Reading a nanobody interface with an Imm33 domain protein

A tyrosine on a helix is the landmark of this site on an Imm33 domain-containing protein from Bacillota. Nearby lie strands bearing nonpolar side chains and a loop with charged ones.

Target sequence: MAATINSSYGACLVSKNIYNGKGKLKWCVREDSTRGVDNGWRFLSEIDSEEYLADSNNWCILAYESVIEIEPAVLAIYDMPVGTELTLMQEGKRKFFIDTNTGKEITLYK

Starting nanobody sequence: QVQLVESGGGLVQVGGSLRLSCVVSGSIGDDYLLGWYRQAPGKRREMVADILSSGSTNYAGSVKGRFTISRDNAKKTSYLQMNNVKPEDTGVYYCRLLSDDDYWGQGTQVTVSS

Here is the predicted structure of the unmutated complex.
Amino acid sequence: MAATINSSYGACLVSKNIYNGKGKLKWCVREDSTRGVDNGWRFLSEIDSEEYLADSNNWCILAYESVIEIEPAVLAIYDMPVGTELTLMQEGKRKFFIDTNTGKEITLYK
Amino acid sequence: QVQLVESGGGLVQVGGSLRLSCVVSGSIGDDYLLGWYRQAPGKRREMVADILSSGSTNYAGSVKGRFTISRDNAKKTSYLQMNNVKPEDTGVYYCRLLSDDDYWGQGTQVTVSS
């Protein structure tokens, strides 16, 4: 019997375009989860159409640590509550999140 | 019941190579993430690499260019080829399978010595 040992960050759903490197991580949404290991985070790429995202085959389940390796900025948002909707912005080398609904830049701590 | 069994760990000299294997047994769906994690004494378990059923891979920065993850879907096996090993690669290496559920192996020790 394989041991079920939870990672400290859990699992999340990620657009395959992000994992494959075809699109940059752009939008982050934290939803209620009905599954045990799912932390509720959903990560969408800048190139994802509505049609693409409507197809469940275009999503993959990743450990949160895998997303951090792809886009380190998401480490800082892990603890934000269910209902959070963020847009990742970049001005030059500076990356930051705004609340997608209000447009306000959010303050992130390590 | 899903079980993961790691093998291939052991003692390896700095700069050497080692290949780890992880065999998945039991009933599991067709699409799952296979990964390798490691834990050094006194440190948290960290991601090393993972691979989707499509063959797409992701690596921790500390191992990129030195380690290669691969999988054989027909044999339900994941491999971690460790090249040019360093003292900081010492630790227990765990195979992970992530689907709707999260499964871990028991771990295999890798010790890098000079």
């Amino acid at each position: 019997m394989a041991a079920t040992i939870n990672s400290s960050y859990g699992a999340c759903l990620v657009s395959k375009n992000i994992y494959n490197g075809k699109g940059k991580l752009k939008w982050c949404v934290r939803e209620d989860s009905t599954r045990g290991v799912d932390n509720g985070w959903r990560f969408l790429s800048e190139i994802d159409s509505e049609e693409y995202l409507a197809d469940s085959n275009n999503w993959c389940i990743l450990a949160y640590e895998s997303v951090i390796e792809i886009e380190p900025a998401v480490l800082a948002i892990y603890d934000m509550p269910v209902g959070t909707e963020l847009t990742l912005m970049q001005e030059g080398k500076r990356k930051f999140f705004i609340d997608t609904n209000t447009g306000k830049e959010i303050t992130l701590y390590k | 019941q899903v079980q993961l069994v790691e093998s291939g760990g052991g003692l390896v000299q700095v700069g050497g190579s080692l290949r780890l294997s992880c065999v998945v047994s039991g009933s599991i769906g067709d699409d799952y993430l296979l990964g390798w994690y490691r834990q050094a004494p006194g440190k948290r378990r960290e991601m090393v690499a993972d691979i989707l059923s499509s063959g797409s891979t992701n690596y921790a920065g500390s191992v990129k260019g030195r380690f290669t993850i691969s999988r054989d879907n027909a044999k339900k096996t994941s491999y971690l080829q460790m090249n040019n090993v360093k003292p900081e690669d010492t630790g227990v290496y765990y195979c992970r399978l992530l689907s709707d559920d999260d499964y871990w192996g028991q771990g295999t020790q890798v010790t890098v010595s000079s």

All structures and effects here come from computer prediction, and none has been confirmed by experiment. Residues are numbered sequentially along each chain, without an antibody numbering scheme. Mutations are always in the nanobody, and each design is compared with the parent, the best design so far.

1. What does L98F do in CDR3, where the leucine rests against target A11, I61, L62 and A63? The design is predicted to bind far more weakly. No reliable binding pose emerges, perhaps because the ring is too bulky for this nonpolar patch.

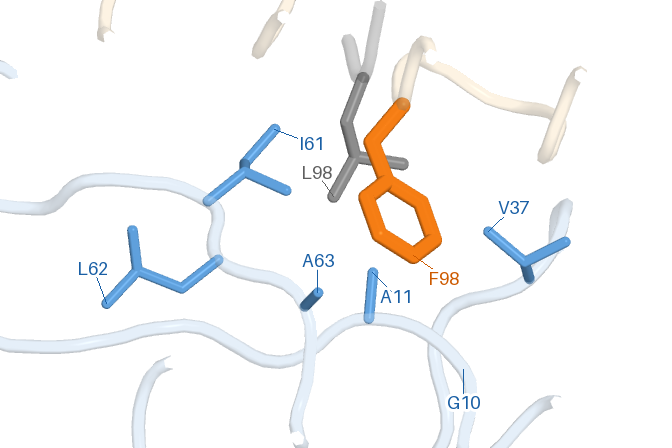
L98F is shown by target A11, I61, L62 and A63, with the old side chain gray, the new one orange and target residues blue. Only one of the repeated predictions is pictured each time, with dashes for its possible hydrogen bonds; the text follows the consensus of the predictions, so the two can differ.

2. How do T57Y and D102R fare, given that T57 in CDR2 grazes target Y19 and D102 in CDR3 lies against target V37? The pair is predicted to be severely damaging. The nanobody has no dependable placement, and either larger side chain could be responsible.

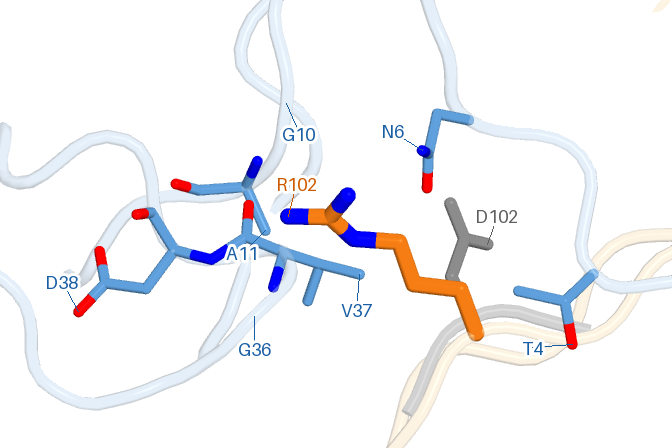
D102R is overlaid on the parent's pose near target G36, V37 and D38.

3. What if D102S alone replaces the aspartate beside target V37? The mutation is predicted to be neutral, and the parent stays. Serine only brushes V37, suggesting that the aspartate's charge and packing contribute little.

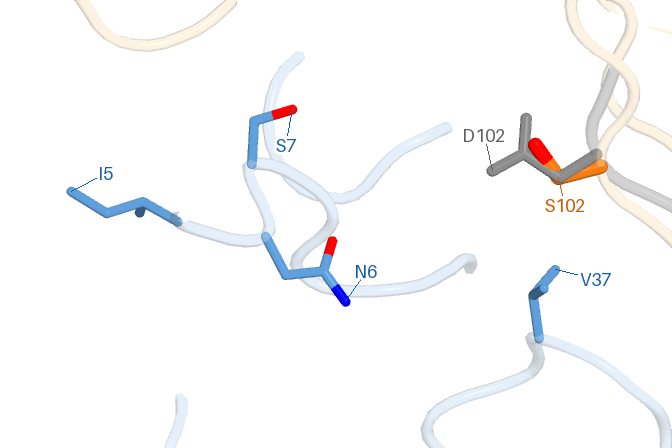
D102S is shown near target I5 and V37.

4. What follows when T57G removes the side chain at a position that grazes target Y19? The design is predicted to bind far more tightly and becomes the parent. Glycine also hardly meets Y19, and nanobody S56 stops packing on it. The contacts do not explain the gain, though glycine may allow a more comfortable CDR2 backbone shape.

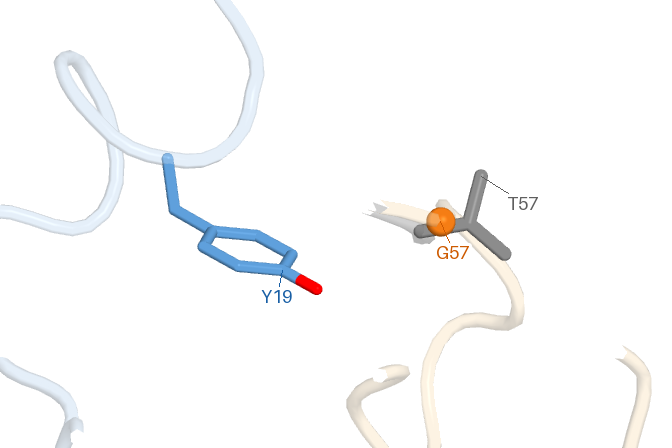
T57G is shown beside target Y19.

5. How does D100Y in CDR3 affect a position that forms a salt bridge with target R35? It is predicted to improve binding and is carried forward. Tyrosine packs against target R35, D38 and I61 and makes a backbone-to-backbone hydrogen bond with target V37. Nanobody L98 loses I61, while N58 gains a hydrogen bond to target S66. Broad ring packing probably outweighs the lost ion pair.

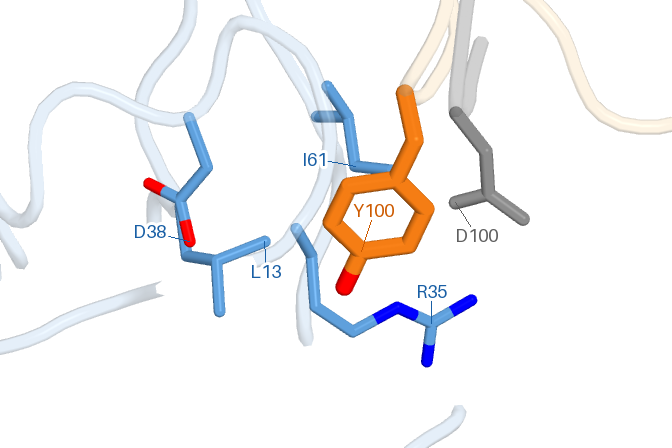
D100Y is shown among target L13, R35, D38 and I61.

6. What happens with L52F and S99R, when L52 in CDR2 contacts target Y19 and C60, and S99 in CDR3 skims target A11, V37 and I61? The combination is computed to be highly unfavorable. The pose changes, moving F52 onto target A11, I61, L62 and A63. R99 finds hydrogen bonds but sits near the like charge of target K16. Added bulk at either position may force the shift.

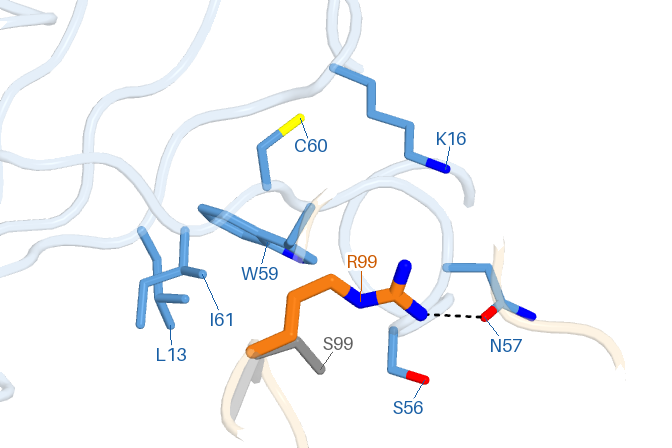
S99R is shown near target K16, W59 and C60, with the parent overlaid on the new pose.

7. What comes of L33A and Y59R, where L33 in CDR1 leans on target L62 and Y59 in CDR2 scarcely reaches target E69? They are predicted to impair binding. A33 only grazes target I61, R59 forms no salt bridge, and nanobody S56 and N58 lose hydrogen bonds to target Y19 and S66. Those losses may explain the drop, but neither mutation is isolated.

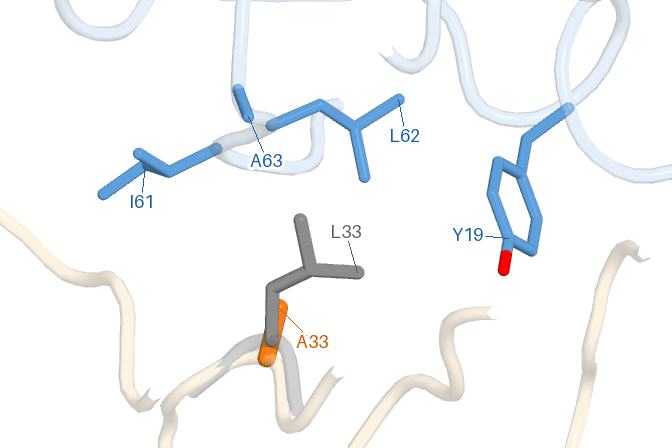
L33A is shown near target Y19, I61, L62 and A63.

8. Does Y59H alone matter, given the tyrosine's faint contact with target E69? It is predicted to be tolerated, leaving the parent in place. Histidine is similarly peripheral. Nanobody N58 loses its contacts with target I70 and the S66 backbone, apparently at little cost.

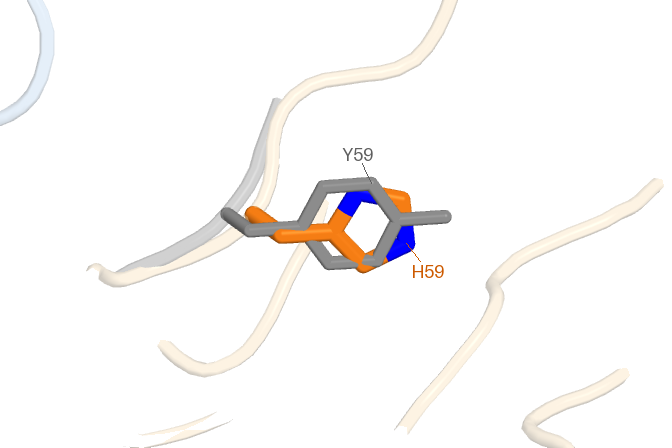
Y59H is shown with no target residue close enough to draw.

9. What does G57E do where the glycine lightly touches target Y19? The design is predicted to bind more weakly. Glutamate adds no substantial contact, which fits the idea that this position benefits from glycine's backbone freedom.

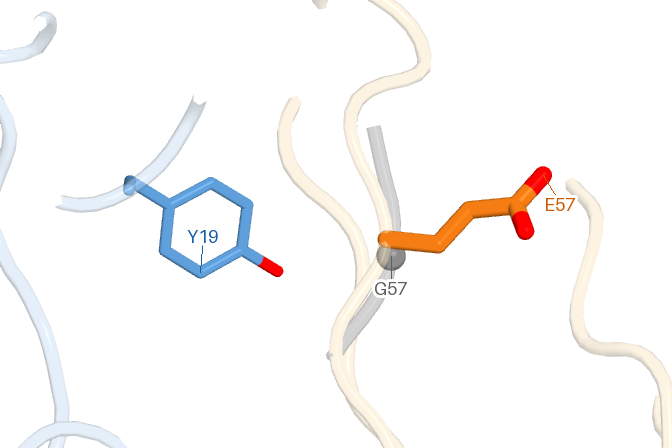
G57E is shown beside target Y19.

10. What is the effect of Y100F, at a ring that packs against target R35, D38 and I61? It is predicted to be neutral, so tyrosine stays. Phenylalanine keeps these contacts and the backbone bond to target V37, and adds target L13. The hydroxyl therefore seems dispensable.

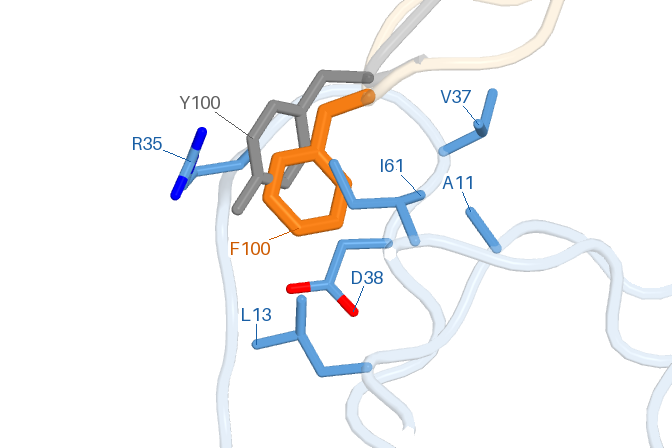
Y100F is shown among target L13, R35, V37, D38 and I61.

11. And if that same Y100F accompanies L33I, which replaces the leucine resting on target L62? The pair is predicted to be deleterious. F100 behaves as before, but I33 packs on target Y19 instead of L62, and nanobody N58 loses both hydrogen bonds to target S66. Because Y100F alone makes little difference, L33I is the likelier cause.

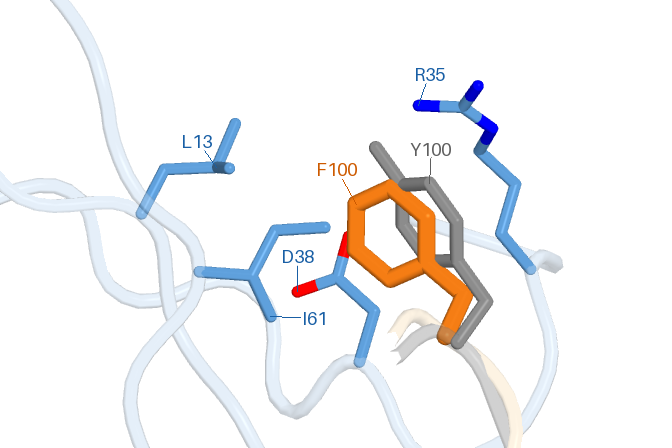
Y100F is shown with target L13, R35, D38 and I61.

12. How do L33Y and R96L fare, when L33 contacts target L62 and R96 in CDR3 forms a salt bridge with target E65? They are predicted to impair binding sharply, and no convincing pose results. Crowding by the ring, loss of the charge pair, or both could be responsible.

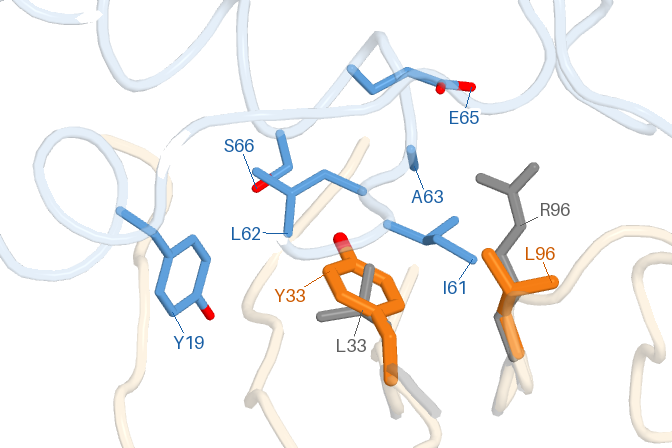
L33Y and R96L are overlaid on the parent's pose near target L62 and E65.

13. What about G57L with L98D, where G57 skims target Y19 and L98 covers target A11 and A63? The design is predicted to bind much more weakly and has no well-defined placement. Leucine may restrict CDR2, and aspartate would put a charge against nonpolar surface, but their effects cannot be separated.

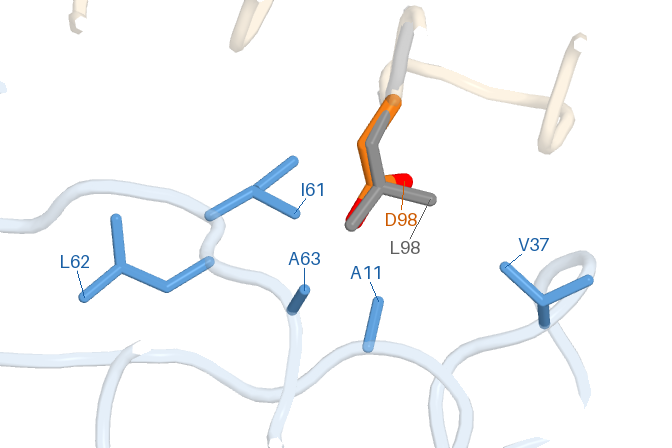
L98D is overlaid on the parent's pose near target A11, L62 and A63.

14. What do D50E and R96Q do, given that D50 in CDR2 hydrogen-bonds to target Y19 and S66, and R96 pairs with target E65? Together they are computed to be strongly unfavorable, with no trustworthy pose. Glutamate may overshoot the hydrogen-bond partners, while glutamine cannot form a salt bridge. Either could account for the result.

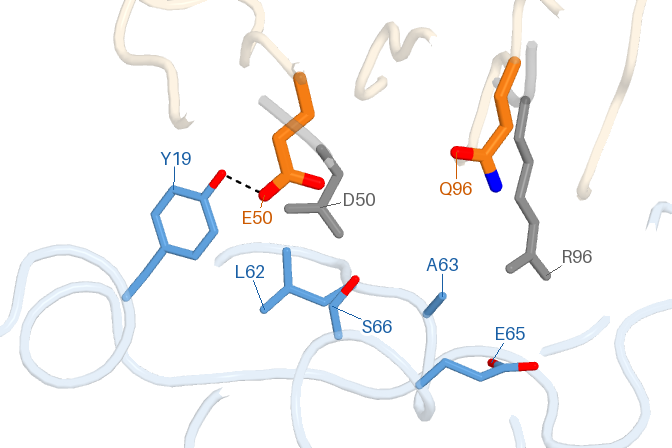
D50E and R96Q are shown with target Y19, E65 and S66.

15. How do L33T and L52I perform, replacing leucines that rest on target L62 and on target Y19 and C60, respectively? The pair is predicted to be beneficial and makes the new parent. T33 hydrogen-bonds to the backbone of target I61, while I52 keeps the old packing and adds target K16. Both plausibly help, though neither is tested alone.

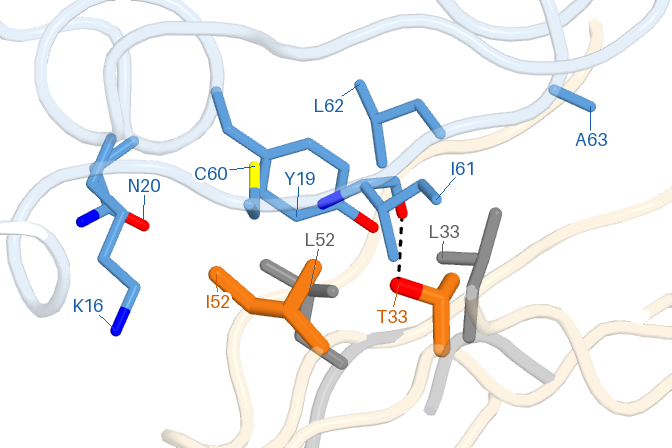
L52I and L33T are shown near target K16, Y19, C60 and I61.

16. What does S56T change in CDR2, where the serine's backbone hydrogen-bonds to target Y19? It is predicted to be tolerated, and serine is retained. Threonine only brushes target N20 and no longer shows the Y19 bond, suggesting that this bond is not essential.

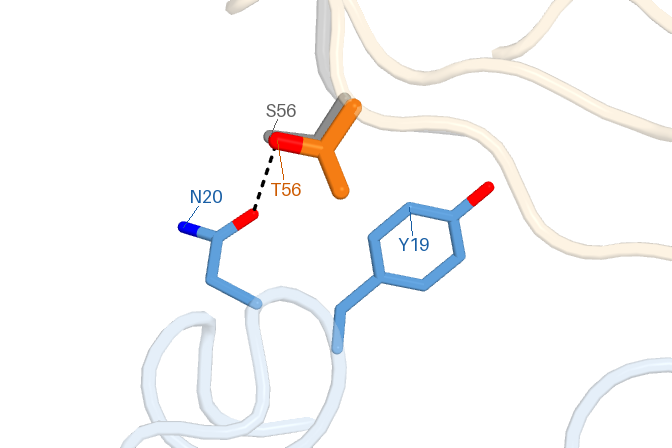
S56T is shown beside target Y19 and N20.

17. What follows from I52W, where isoleucine fits against target K16, Y19 and C60? The mutation is predicted to be very damaging. Tryptophan packs on target Y19, C60 and I61, and new hydrogen bonds appear, but nanobody D50 and S56 lose theirs to Y19. The large ring probably disturbs the arrangement around that tyrosine.

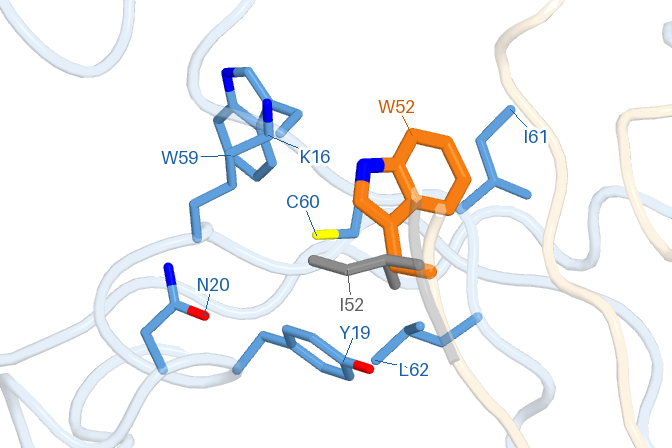
I52W is shown among target K16, Y19, C60 and I61.

18. How do Y59S and L98F combine, with Y59 just reaching target E69 and L98 lying on target A11, L62 and A63? The design is predicted to bind far more weakly. S59 makes no lasting contact, F98 trades L62 for target V37, and nanobody N58 loses target S66 and I70. L98F is the main suspect, given its effect alone in design 1.

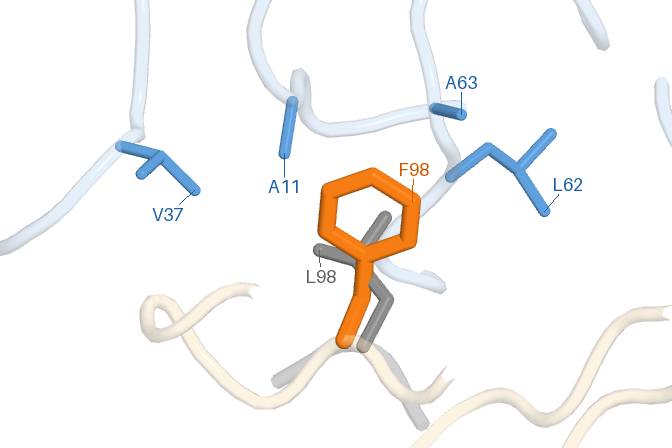
L98F is shown among target A11, V37, L62 and A63.

19. What does Y59F do at the tyrosine that grazes target E69? It is predicted to be neutral, so the parent stands. Phenylalanine makes the same faint contact, suggesting that the hydroxyl adds little.

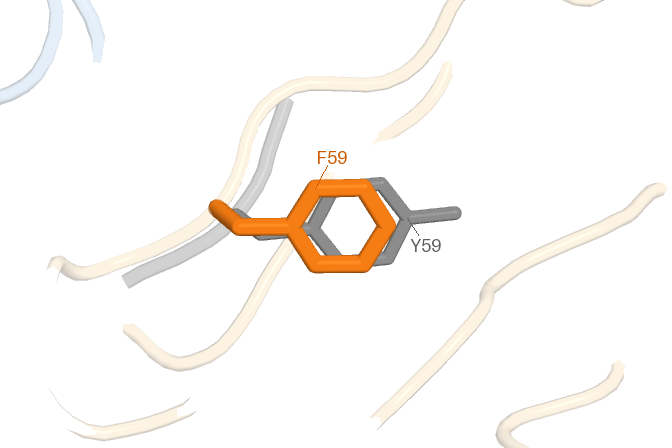
Y59F is shown with no target residue near enough to draw.

The best design is number 15, which carries L33T, L52I, T57G and D100Y. It has a confidently modelled interface and is predicted to bind far more tightly than the start.

Final nanobody sequence: QVQLVESGGGLVQVGGSLRLSCVVSGSIGDDYTLGWYRQAPGKRREMVADIISSGSGNYAGSVKGRFTISRDNAKKTSYLQMNNVKPEDTGVYYCRLLSYDDYWGQGTQVTVSS

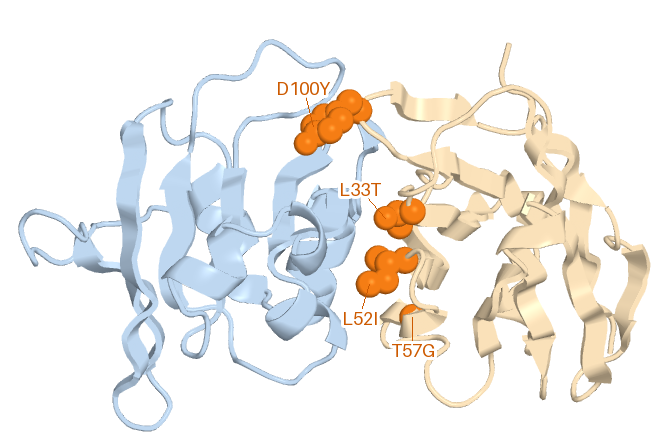
The final complex shows the target in pale blue, the nanobody in pale orange and the mutated side chains as orange spheres.

The predictions favor a nanobody that surrounds target Y19, with D50 and N58 hydrogen-bonding to it and to target S66, and a medium-sized aliphatic residue at 52 packing alongside. Glycine at 57 gives the largest gain despite hardly touching the target. Along the target strands, the preferred residues are leucine at 98 and, in combination with I52, threonine at 33 to meet the backbone of target I61. Position 100 favors an aromatic ring against target R35, D38 and I61. R96 opposite target E65 seems worth keeping, although it is never mutated alone.

The predictions disfavor large rings at nanobody positions 52 and 98, replacing G57, and combinations that disturb D50 or R96. There is more freedom at the margins, where threonine at 56, histidine or phenylalanine at 59, and serine at 102 are each predicted to be tolerated.